Q: The target is a GntR family transcriptional regulator from Bacillus mycoides, possibly just one domain of it, and the binder is a minibinder of 70 residues. These are the two starting sequences.
Target sequence: MRIDFKFNIPIYIQITEFIKNQITSGYLKPGDKLASVRELEDQLQVSSNTIQHAFRELEKEDIIIISRGRGRYVTNNLDKISRLCKTRERELVSSFINGMEDLGFVKEEIFSTTLSFVKGNL
Starting binder sequence: MPDLSPEQRQQMMDRAYDFFAQMLGGPVDFSNPEVKERLVDQMEEILEAQGDFSDEEIDAMLDEFRRVLQ

This is the structural model for those sequences.
Amino acid sequence: MRIDFKFNIPIYIQITEFIKNQITSGYLKPGDKLASVRELEDQLQVSSNTIQHAFRELEKEDIIIISRGRGRYVTNNLDKISRLCKTRERELVSSFINGMEDLGFVKEEIFSTTLSFVKGNL
Amino acid sequence: MPDLSPEQRQQMMDRAYDFFAQMLGGPVDFSNPEVKERLVDQMEEILEAQGDFSDEEIDAMLDEFRRVLQ
């Protein structure tokens, strides 16, 4: 698992987005244990303070929970996971449509072009 | 449907791949049955977000998409 960090965005924000993407993609499931601070330090080459900052932000959003003495886990609150997934999906879809419109594609052209892309990758 | 320059085609391909990779959380295996099911759901979200299609039109477009995926 790797992040290609951008210089213009705080690193802790990019770590929160990385973990959110693991949750919304299904790689991290409700109740799963997150990688420890030390494991993420090694994987991402980022200070423990930055990782702890990212974890605090995710805890504020109730996306992860602390189990004292055991570590951090993805929430079992399926409503919060569902809302996170829907918000993320809407953002990605909107960004995709806008990007295709910037290239000059219009409504049915976005569908036909996407279908052609998928077909070419089968 | 305008013809694309080679540069525009590459930009389109990059955007489509990036979209599916982000939705799936990693590299896209288009042959994986679970990925194919996710792709249908993702295509439906695109069509609904555009807001220009009737339910009947969306169903027909998704049927075509499923046929491509097998």
Where do they meet?

A: Every structure and every binding effect discussed here is a computer prediction, not a measurement. In the model, the binder's three helices cover a largely nonpolar surface on the target. One part of it runs along a target helix through L92, V93, F96, I97 and M100. The other includes F111, T114, L115, F117 and V118. Charged residues lie around these: the target's R88, E89, K107, E108 and K119. The binder's helix 1 supplies M12, M13, F19 and F20, its helix 2 supplies M43, I46 and L47, and its helix 3 supplies M61, F65 and V68. Loop residues such as F30 and F53 add contacts. This starting binder is the first working design, and each candidate is compared with the working design of its moment.

Q: The first candidate makes four changes: F to W at position 30 in a loop, L to Y at position 39 and E to D at position 45 in helix 2, and E to S at position 64 in helix 3. What happens?

A: Computed binding goes down sharply, so the working design stays as it is. In that design, F30 touches the target's F117, V118, N121 and L122, and E64 rests against L115. L39 only grazes V118, while E45 sits near E89, a residue of the same charge. The model finds no reliable placement for the candidate, so its new contacts can't be read. With four changes made together, the blame can't be assigned to any one of them.

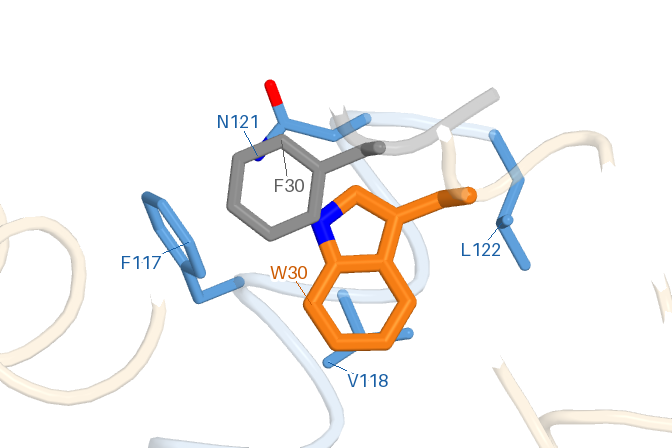
F to W at position 30, with the old side chain in gray, the new one in orange and the target's F117, V118, N121 and L122 in blue. The close-ups each come from a single predicted structure, whose polar contacts are dashed; some don't hold up in repeat predictions, and the text doesn't count them.

Q: Next, from the same working design: Y to M at position 17 and Q to V at position 22 in helix 1, F to L at position 30 in the loop, and V to F at position 68 in helix 3. Does this set fare differently?

A: No, it is predicted to impair binding badly, and it is not carried forward. The original Y17 meets the target's F117, Q22 meets L92, F30 covers F117 through L122 at several points, and V68 meets L115 and K119. Once again the candidate has no dependable pose. Two aromatic side chains are lost and one is gained elsewhere, but the predictions don't separate their effects.

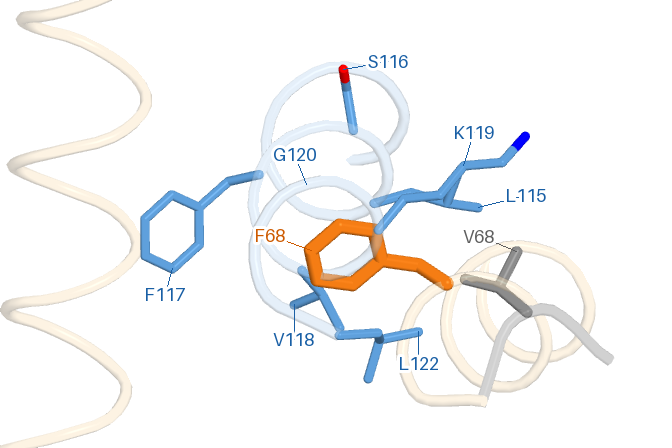
V to F at position 68, laid onto the earlier design's pose, with the target's L115, S116, F117, V118, K119, G120 and L122.

Q: Another set of four: Y to L at position 17 in helix 1, F to H at position 30 in a loop, I to L at position 46 in helix 2, and F to L at position 53 in a loop. What is the result?

A: A large predicted loss, so the working design is unchanged. Before the changes, Y17 touches the target's F117, F30 touches F117, V118, N121 and L122, I46 lies against F96 and I97, and F53 reaches K107 and E108. The model can't place the new version with confidence. Three aromatic residues change at once, which may weaken the interface, but no single position can be held responsible.

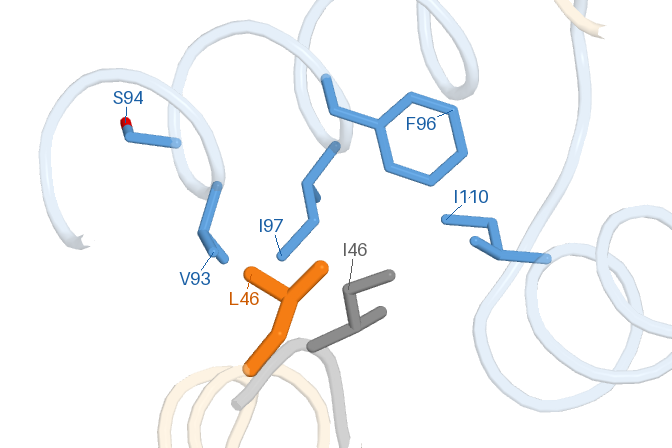
I to L at position 46, laid onto the earlier design's pose, with the target's V93, S94, F96, I97 and I110.

Q: Now a single change, F to Y at position 53, in the loop after helix 2. Does the added hydroxyl matter?

A: Predicted binding is about the same, and the working design keeps F53. The original phenylalanine touches the target's K107 and E108; the tyrosine keeps K107 but loses E108. A likely reason for the small effect is that both side chains are aromatic and similar in size.

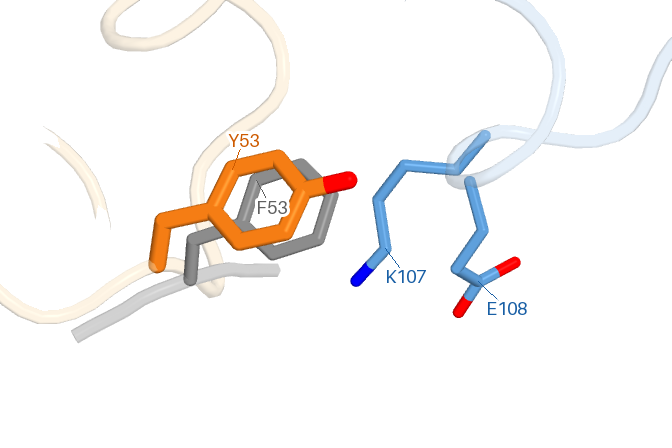
F to Y at position 53, with the target's K107 and E108.

Q: What about F to L at position 65, in helix 3?

A: This one change is predicted to impair binding severely, so F65 stays. F65 lies against the target's L115 and V118, both nonpolar. With leucine there, the model no longer gives a trustworthy pose. Leucine is also nonpolar, so the inference is that this spot needs the size or the flat ring of phenylalanine, not just any greasy side chain.

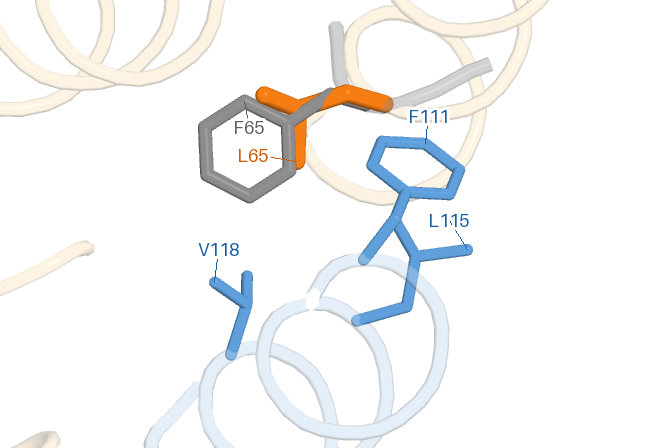
F to L at position 65, with the target's F111, L115 and V118.

Q: In helix 2, the next candidate changes I to V at position 46. Is a slightly smaller side chain better or worse there?

A: Better: the change is predicted to improve binding, and V46 enters the working design. The isoleucine meets the target's F96 and I97; the valine meets both and adds V93. Elsewhere, the binder's F20 loses its contact with F117, so the gain isn't uniform. The smaller side chain probably suits this nonpolar patch, since it touches more of it despite its size.

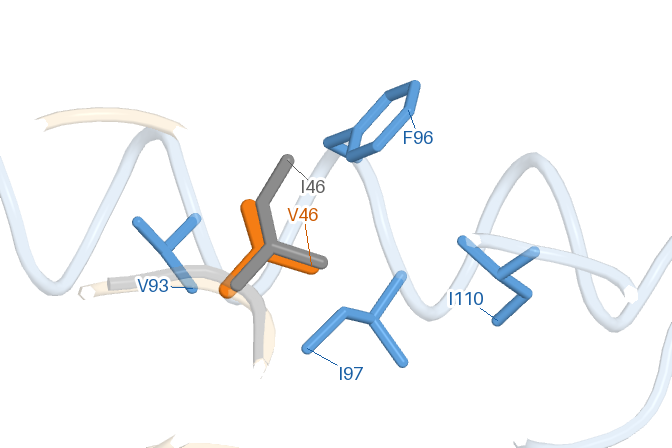
I to V at position 46, with the target's V93, F96, I97 and I110.

Q: With V46 in place, what does F to W at position 19 in helix 1 do?

A: Computed binding drops a long way, and F19 is retained. The phenylalanine touches the target's L92, V93 and F96, while the tryptophan keeps only L92 and F96. Further off, M1 loses its backbone hydrogen bond to E109, Q8 loses L103 and M23 loses E89, although F20, F30 and V68 each pick up a contact. Tryptophan is larger than phenylalanine, and the likely reading is that this position has no room for the extra bulk.

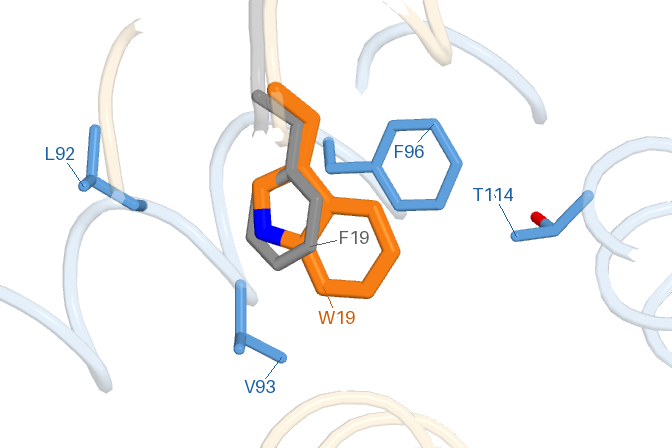
F to W at position 19, with the target's L92, V93, F96 and T114.

Q: One position along in helix 1, the candidate is F to T at position 20. Can a small, partly polar residue serve?

A: Apparently not, as predicted binding falls heavily and the working design stands. There, F20 rests on the target's T114. The threonine version has no settled pose to compare. Losing a large aromatic side chain probably costs nonpolar contact here, even though the working design shows only one contact for it.

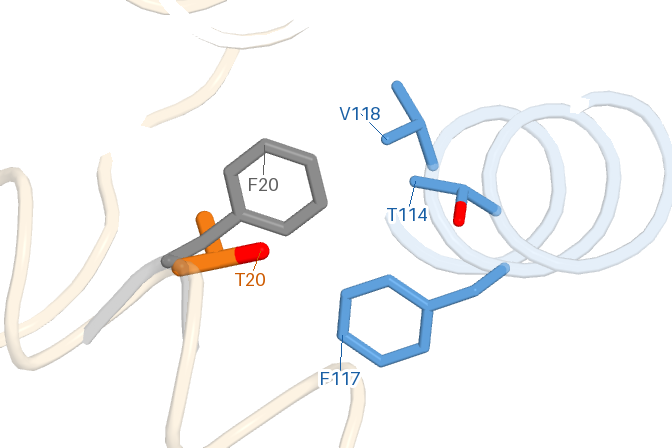
F to T at position 20, with the target's T114, F117 and V118.

Q: Then four together: P to G at position 2 in the first loop, Y to F at position 17 in helix 1, and M to A at position 43 and L to I at position 47 in helix 2. How does that set do?

A: It is predicted to be far weaker, and none of it is kept. In the working design, P2 touches the target's G104 and F105, Y17 touches F117, M43 touches F111 and T114, and L47 touches F111. The modelled complex is too uncertain to show what replaces them. M to A removes much of a side chain, which may contribute, but the other three changes are not tested apart from it.

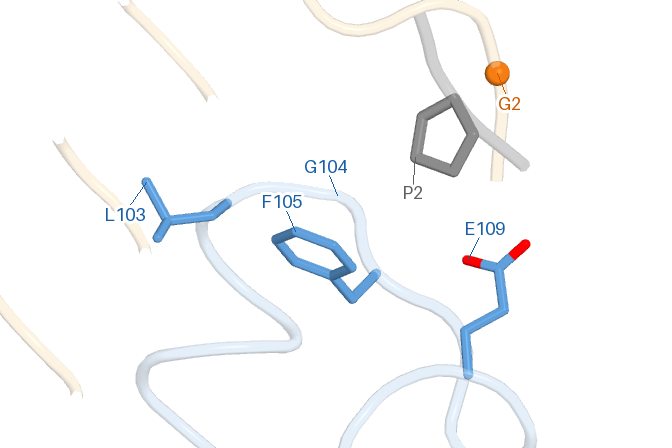
P to G at position 2, with the target's L103, G104, F105 and E109.

Q: Back to position 20 in helix 1, this time F to W. Does a larger aromatic residue help?

A: Binding is predicted to be worse, though the fall is smaller than with threonine, and F20 remains. W20 keeps the target's T114 and gains F117. F30 also gains L122 and L69 gains V118, while M1 loses its backbone hydrogen bond to E109 and Q8 loses L103. The contacts near position 20 don't explain the loss; extra bulk that fits poorly is only a possibility.

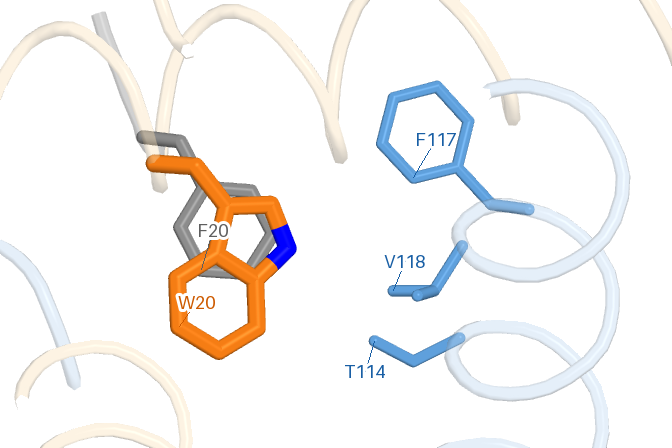
F to W at position 20, with the target's T114, F117 and V118.

Q: At position 38 in helix 2, R to E reverses a charge. Is that costly?

A: No clear difference is predicted, so the working design keeps R38. The arginine makes only slight contact with the target's T24 and S25, and the glutamate makes no steady contact at all. There was probably little to lose. M1 trades its backbone hydrogen bond to E109 for a contact with F105, and F20 and F30 gain F117 and L122.

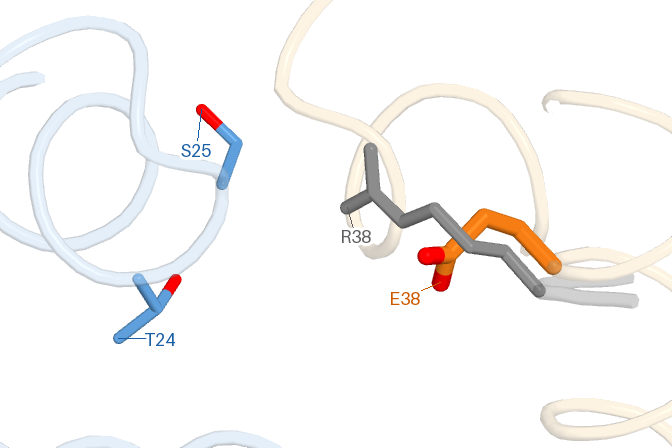
R to E at position 38, with the target's T24 and S25.

Q: And D to E at position 52, in the loop after helix 2?

A: Computed binding barely moves, and D52 stays. The aspartate contacts the target's K107 and forms a salt bridge with it. The glutamate keeps the contact, but the salt bridge is no longer seen. Keeping a negative charge near a lysine may be enough to hold binding level.

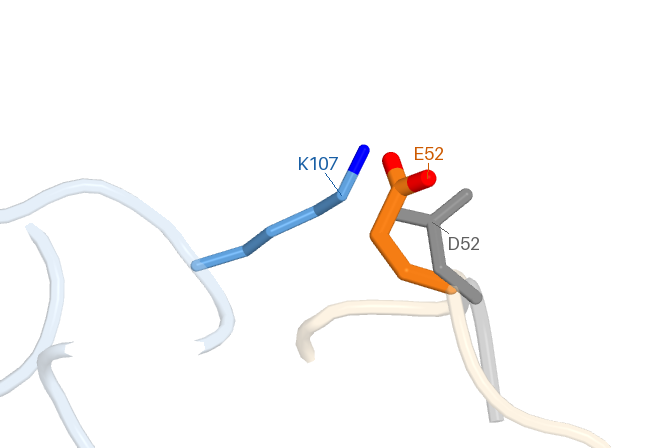
D to E at position 52, with the target's K107.

Q: The following candidate has four changes: P to I at position 2 in the first loop, Q to W at position 50 in helix 2, and D to Q at position 52 and F to E at position 53 in the loop beyond it. What do they do together?

A: Together they are predicted to impair binding greatly, and the working design is untouched. W50 keeps the target's I97 and adds side-chain contacts with K107, I110 and F111, but gives up Q50's hydrogen bond to the backbone of K107. E53 gains a salt bridge with K107 and loses E108. Meanwhile Q52 has only a faint contact with K107, I2 loses G104 and F105, and V46 loses F96. The losses may outweigh the gains, but the set doesn't show which change matters most.

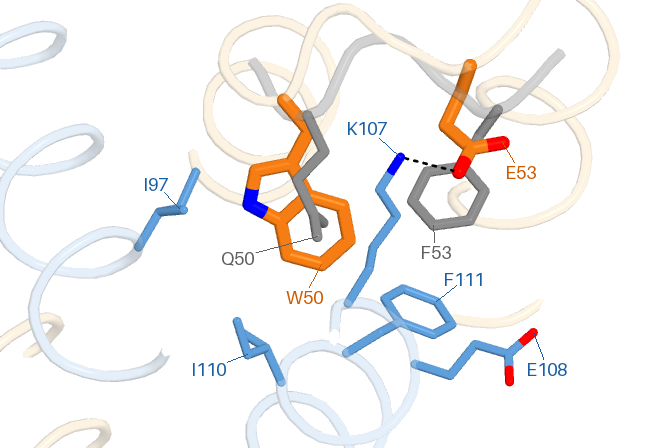
Q to W at position 50 and F to E at position 53, with the target's I97, K107, E108, I110 and F111.

Q: In helix 3, what follows from E to K at position 64?

A: Predicted binding is level with the working design, which keeps E64. Both side chains touch the target's L115. Since L115 is uncharged, reversing the charge plausibly matters little at this contact. F20, F30 and L69 gain contacts with F117, L122 and V118, with no visible benefit to binding.

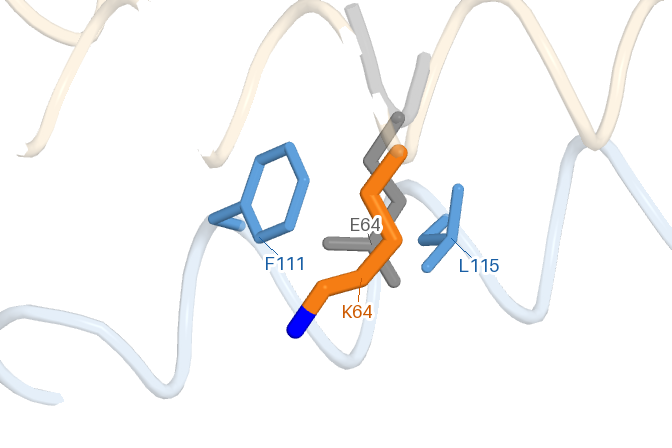
E to K at position 64, with the target's F111 and L115.

Q: Would an aromatic residue do better at position 13 in helix 1, with M to F?

A: It makes no real difference in the predictions, and M13 is kept. Methionine and phenylalanine both touch the target's F117, and both are large and nonpolar, which probably explains the tie. M1 loses its backbone hydrogen bond to E109 and Q8 loses L103, while M1, F20 and F30 gain other contacts.

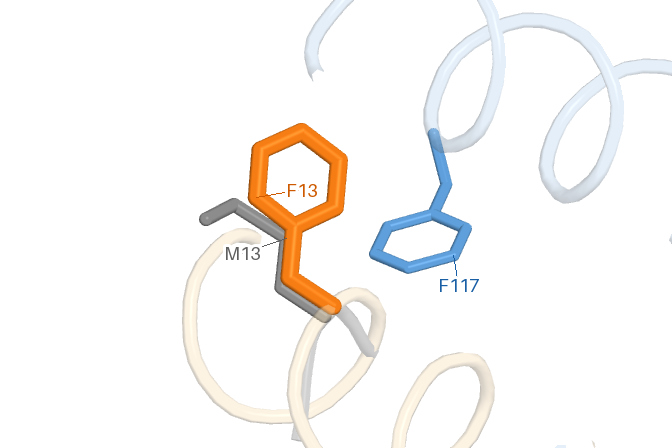
M to F at position 13, with the target's F117.

Q: Also in helix 1, how about Q to E at position 11?

A: Computed binding holds steady, so Q11 stays. Either side chain touches the target's L103, and M1 gains F105. The two residues are close in size, which may be why the added charge has little effect.

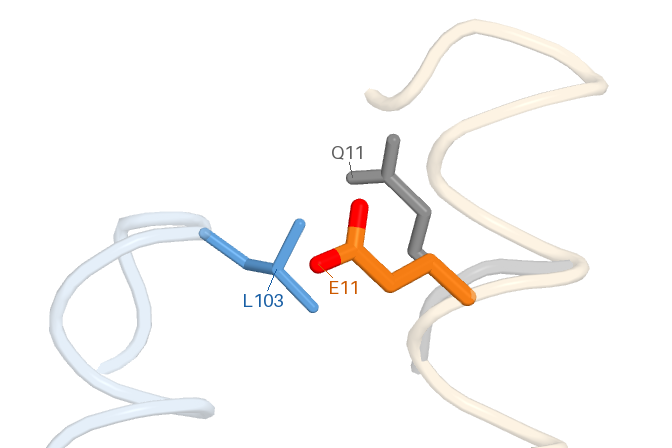
Q to E at position 11, with the target's L103.

Q: Four more changes: R to Q at position 15, A to I at position 16 and Q to E at position 22, all in helix 1, plus G to Q at position 25 in the loop that follows. What is their joint effect?

A: The set is predicted to improve binding, and all four changes enter the working design. Q15 keeps the target's G99, and its side chain adds a hydrogen bond to the backbone of M100. A16 touches only F117, whereas I16 reaches F96, M100, T113, T114 and F117. E22 keeps L92 and gains a salt bridge with R88, along with a hydrogen bond from its own backbone to R88. G25 has only slight contacts, but Q25 touches S25 and R88, and its side chain hydrogen-bonds to the backbone of T24 and S25. The added nonpolar and polar contacts likely help, though their shares can't be separated.

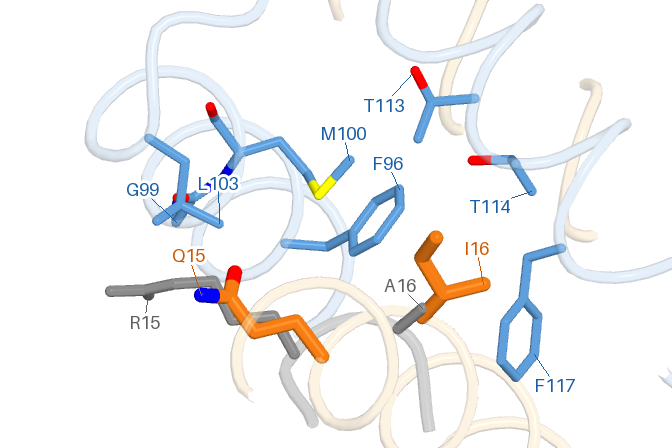
A to I at position 16 and R to Q at position 15, with the target's F96, G99, M100, L103, T113, T114 and F117.

Q: From this new working design, the next candidate takes I to A at position 16 and Q to G at position 25, and adds M to V at position 23 in helix 1 and E to V at position 45 in helix 2. Where does that lead?

A: To a large predicted drop, so the working design holds. A16 keeps only the target's F117, and G25 loses the hydrogen bonds and all but a slight contact with S25. V23 loses E89 and nearly all of L92. V45 does gain E89 and V93, but M1 loses its contacts with F105 and E109. Smaller side chains at 16, 23 and 25 probably leave the interface thinner, though the four effects remain mixed.

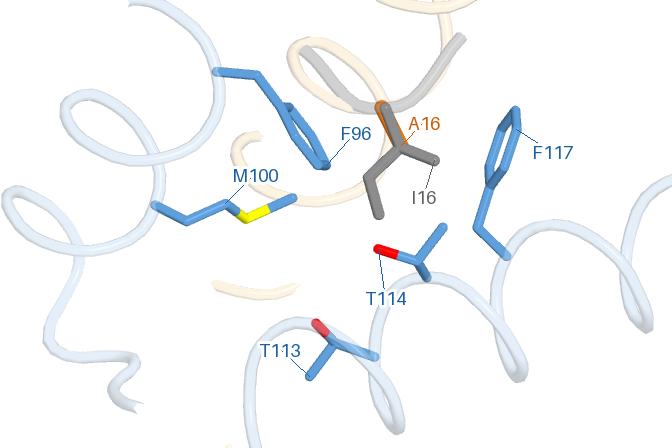
I to A at position 16, with the target's F96, M100, T113, T114 and F117.

Q: And Q to I at position 15, I to F at position 16 and F to L at position 19, all in helix 1, with E to V at position 45 in helix 2?

A: Binding is predicted to be much weaker, and the working design is kept. There, Q15 makes its hydrogen bond to the backbone of M100, I16 spans five target residues, F19 covers L92, V93 and F96, and E45 lies near E89. No confident arrangement emerges for the candidate. Isoleucine at 15 has no side-chain group for that hydrogen bond, which may be part of the cost, but the changes aren't tested singly.

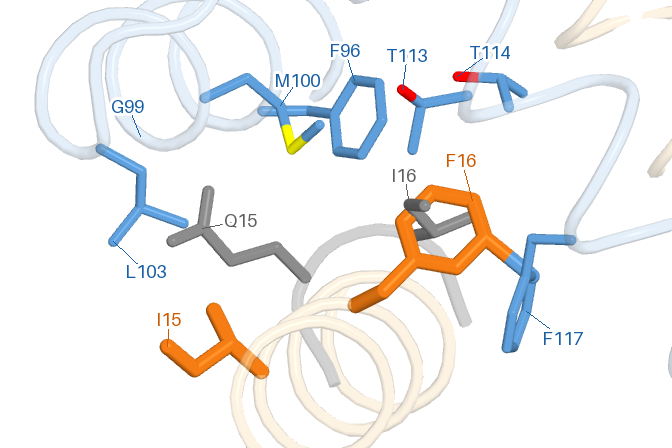
I to F at position 16 and Q to I at position 15, with the target's F96, G99, M100, L103, T113, T114 and F117.

Q: Which design is the best overall, and how does it differ from the start?

A: It is the working design with Q15, I16, E22, Q25 and V46, and its predicted binding is far better than that of the starting binder.
Final binder sequence: MPDLSPEQRQQMMDQIYDFFAEMLQGPVDFSNPEVKERLVDQMEEVLEAQGDFSDEEIDAMLDEFRRVLQ

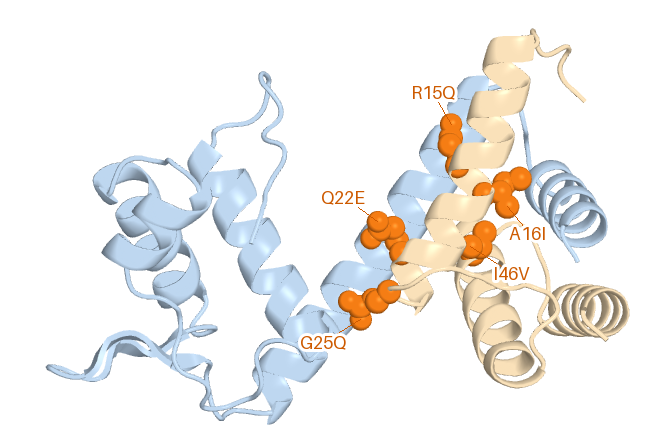
The whole final complex, with the target in pale blue, the binder in pale orange and the side chains that differ from the start as orange spheres.

Q: What does this target want from a binder?

A: The predictions favor large nonpolar side chains, carefully sized, over the target's nonpolar surface. The clearest evidence comes from single changes. Position 65 favors phenylalanine over leucine, against L115 and V118. Position 19 favors phenylalanine over tryptophan, near L92, V93 and F96. Position 20 favors phenylalanine over both threonine and tryptophan, beside T114. Position 46 favors valine over isoleucine, against V93, F96 and I97.

Around that core, the predictions favor isoleucine at 16, glutamine at 15 and 25, and glutamate at 22, where its charge suits the target's R88. These four arrived together, so their separate worth is unproven. Alanine and phenylalanine at 16 appear only in sets that do badly, which is a caution and not proof. The same doubt covers changes at 2, 17, 30, 43, 45, 47 and 68.

Some positions look tolerant: E at 11, F at 13, E at 38, E at 52, Y at 53 and K at 64 each leave predicted binding about level. That covers only those replacements, not every residue.

What to avoid is trimming the aromatic residues at 20 and 65, or enlarging those at 19 and 20. It is also unwise to judge a change by new contacts alone: W20 gains one and is still predicted to bind less well.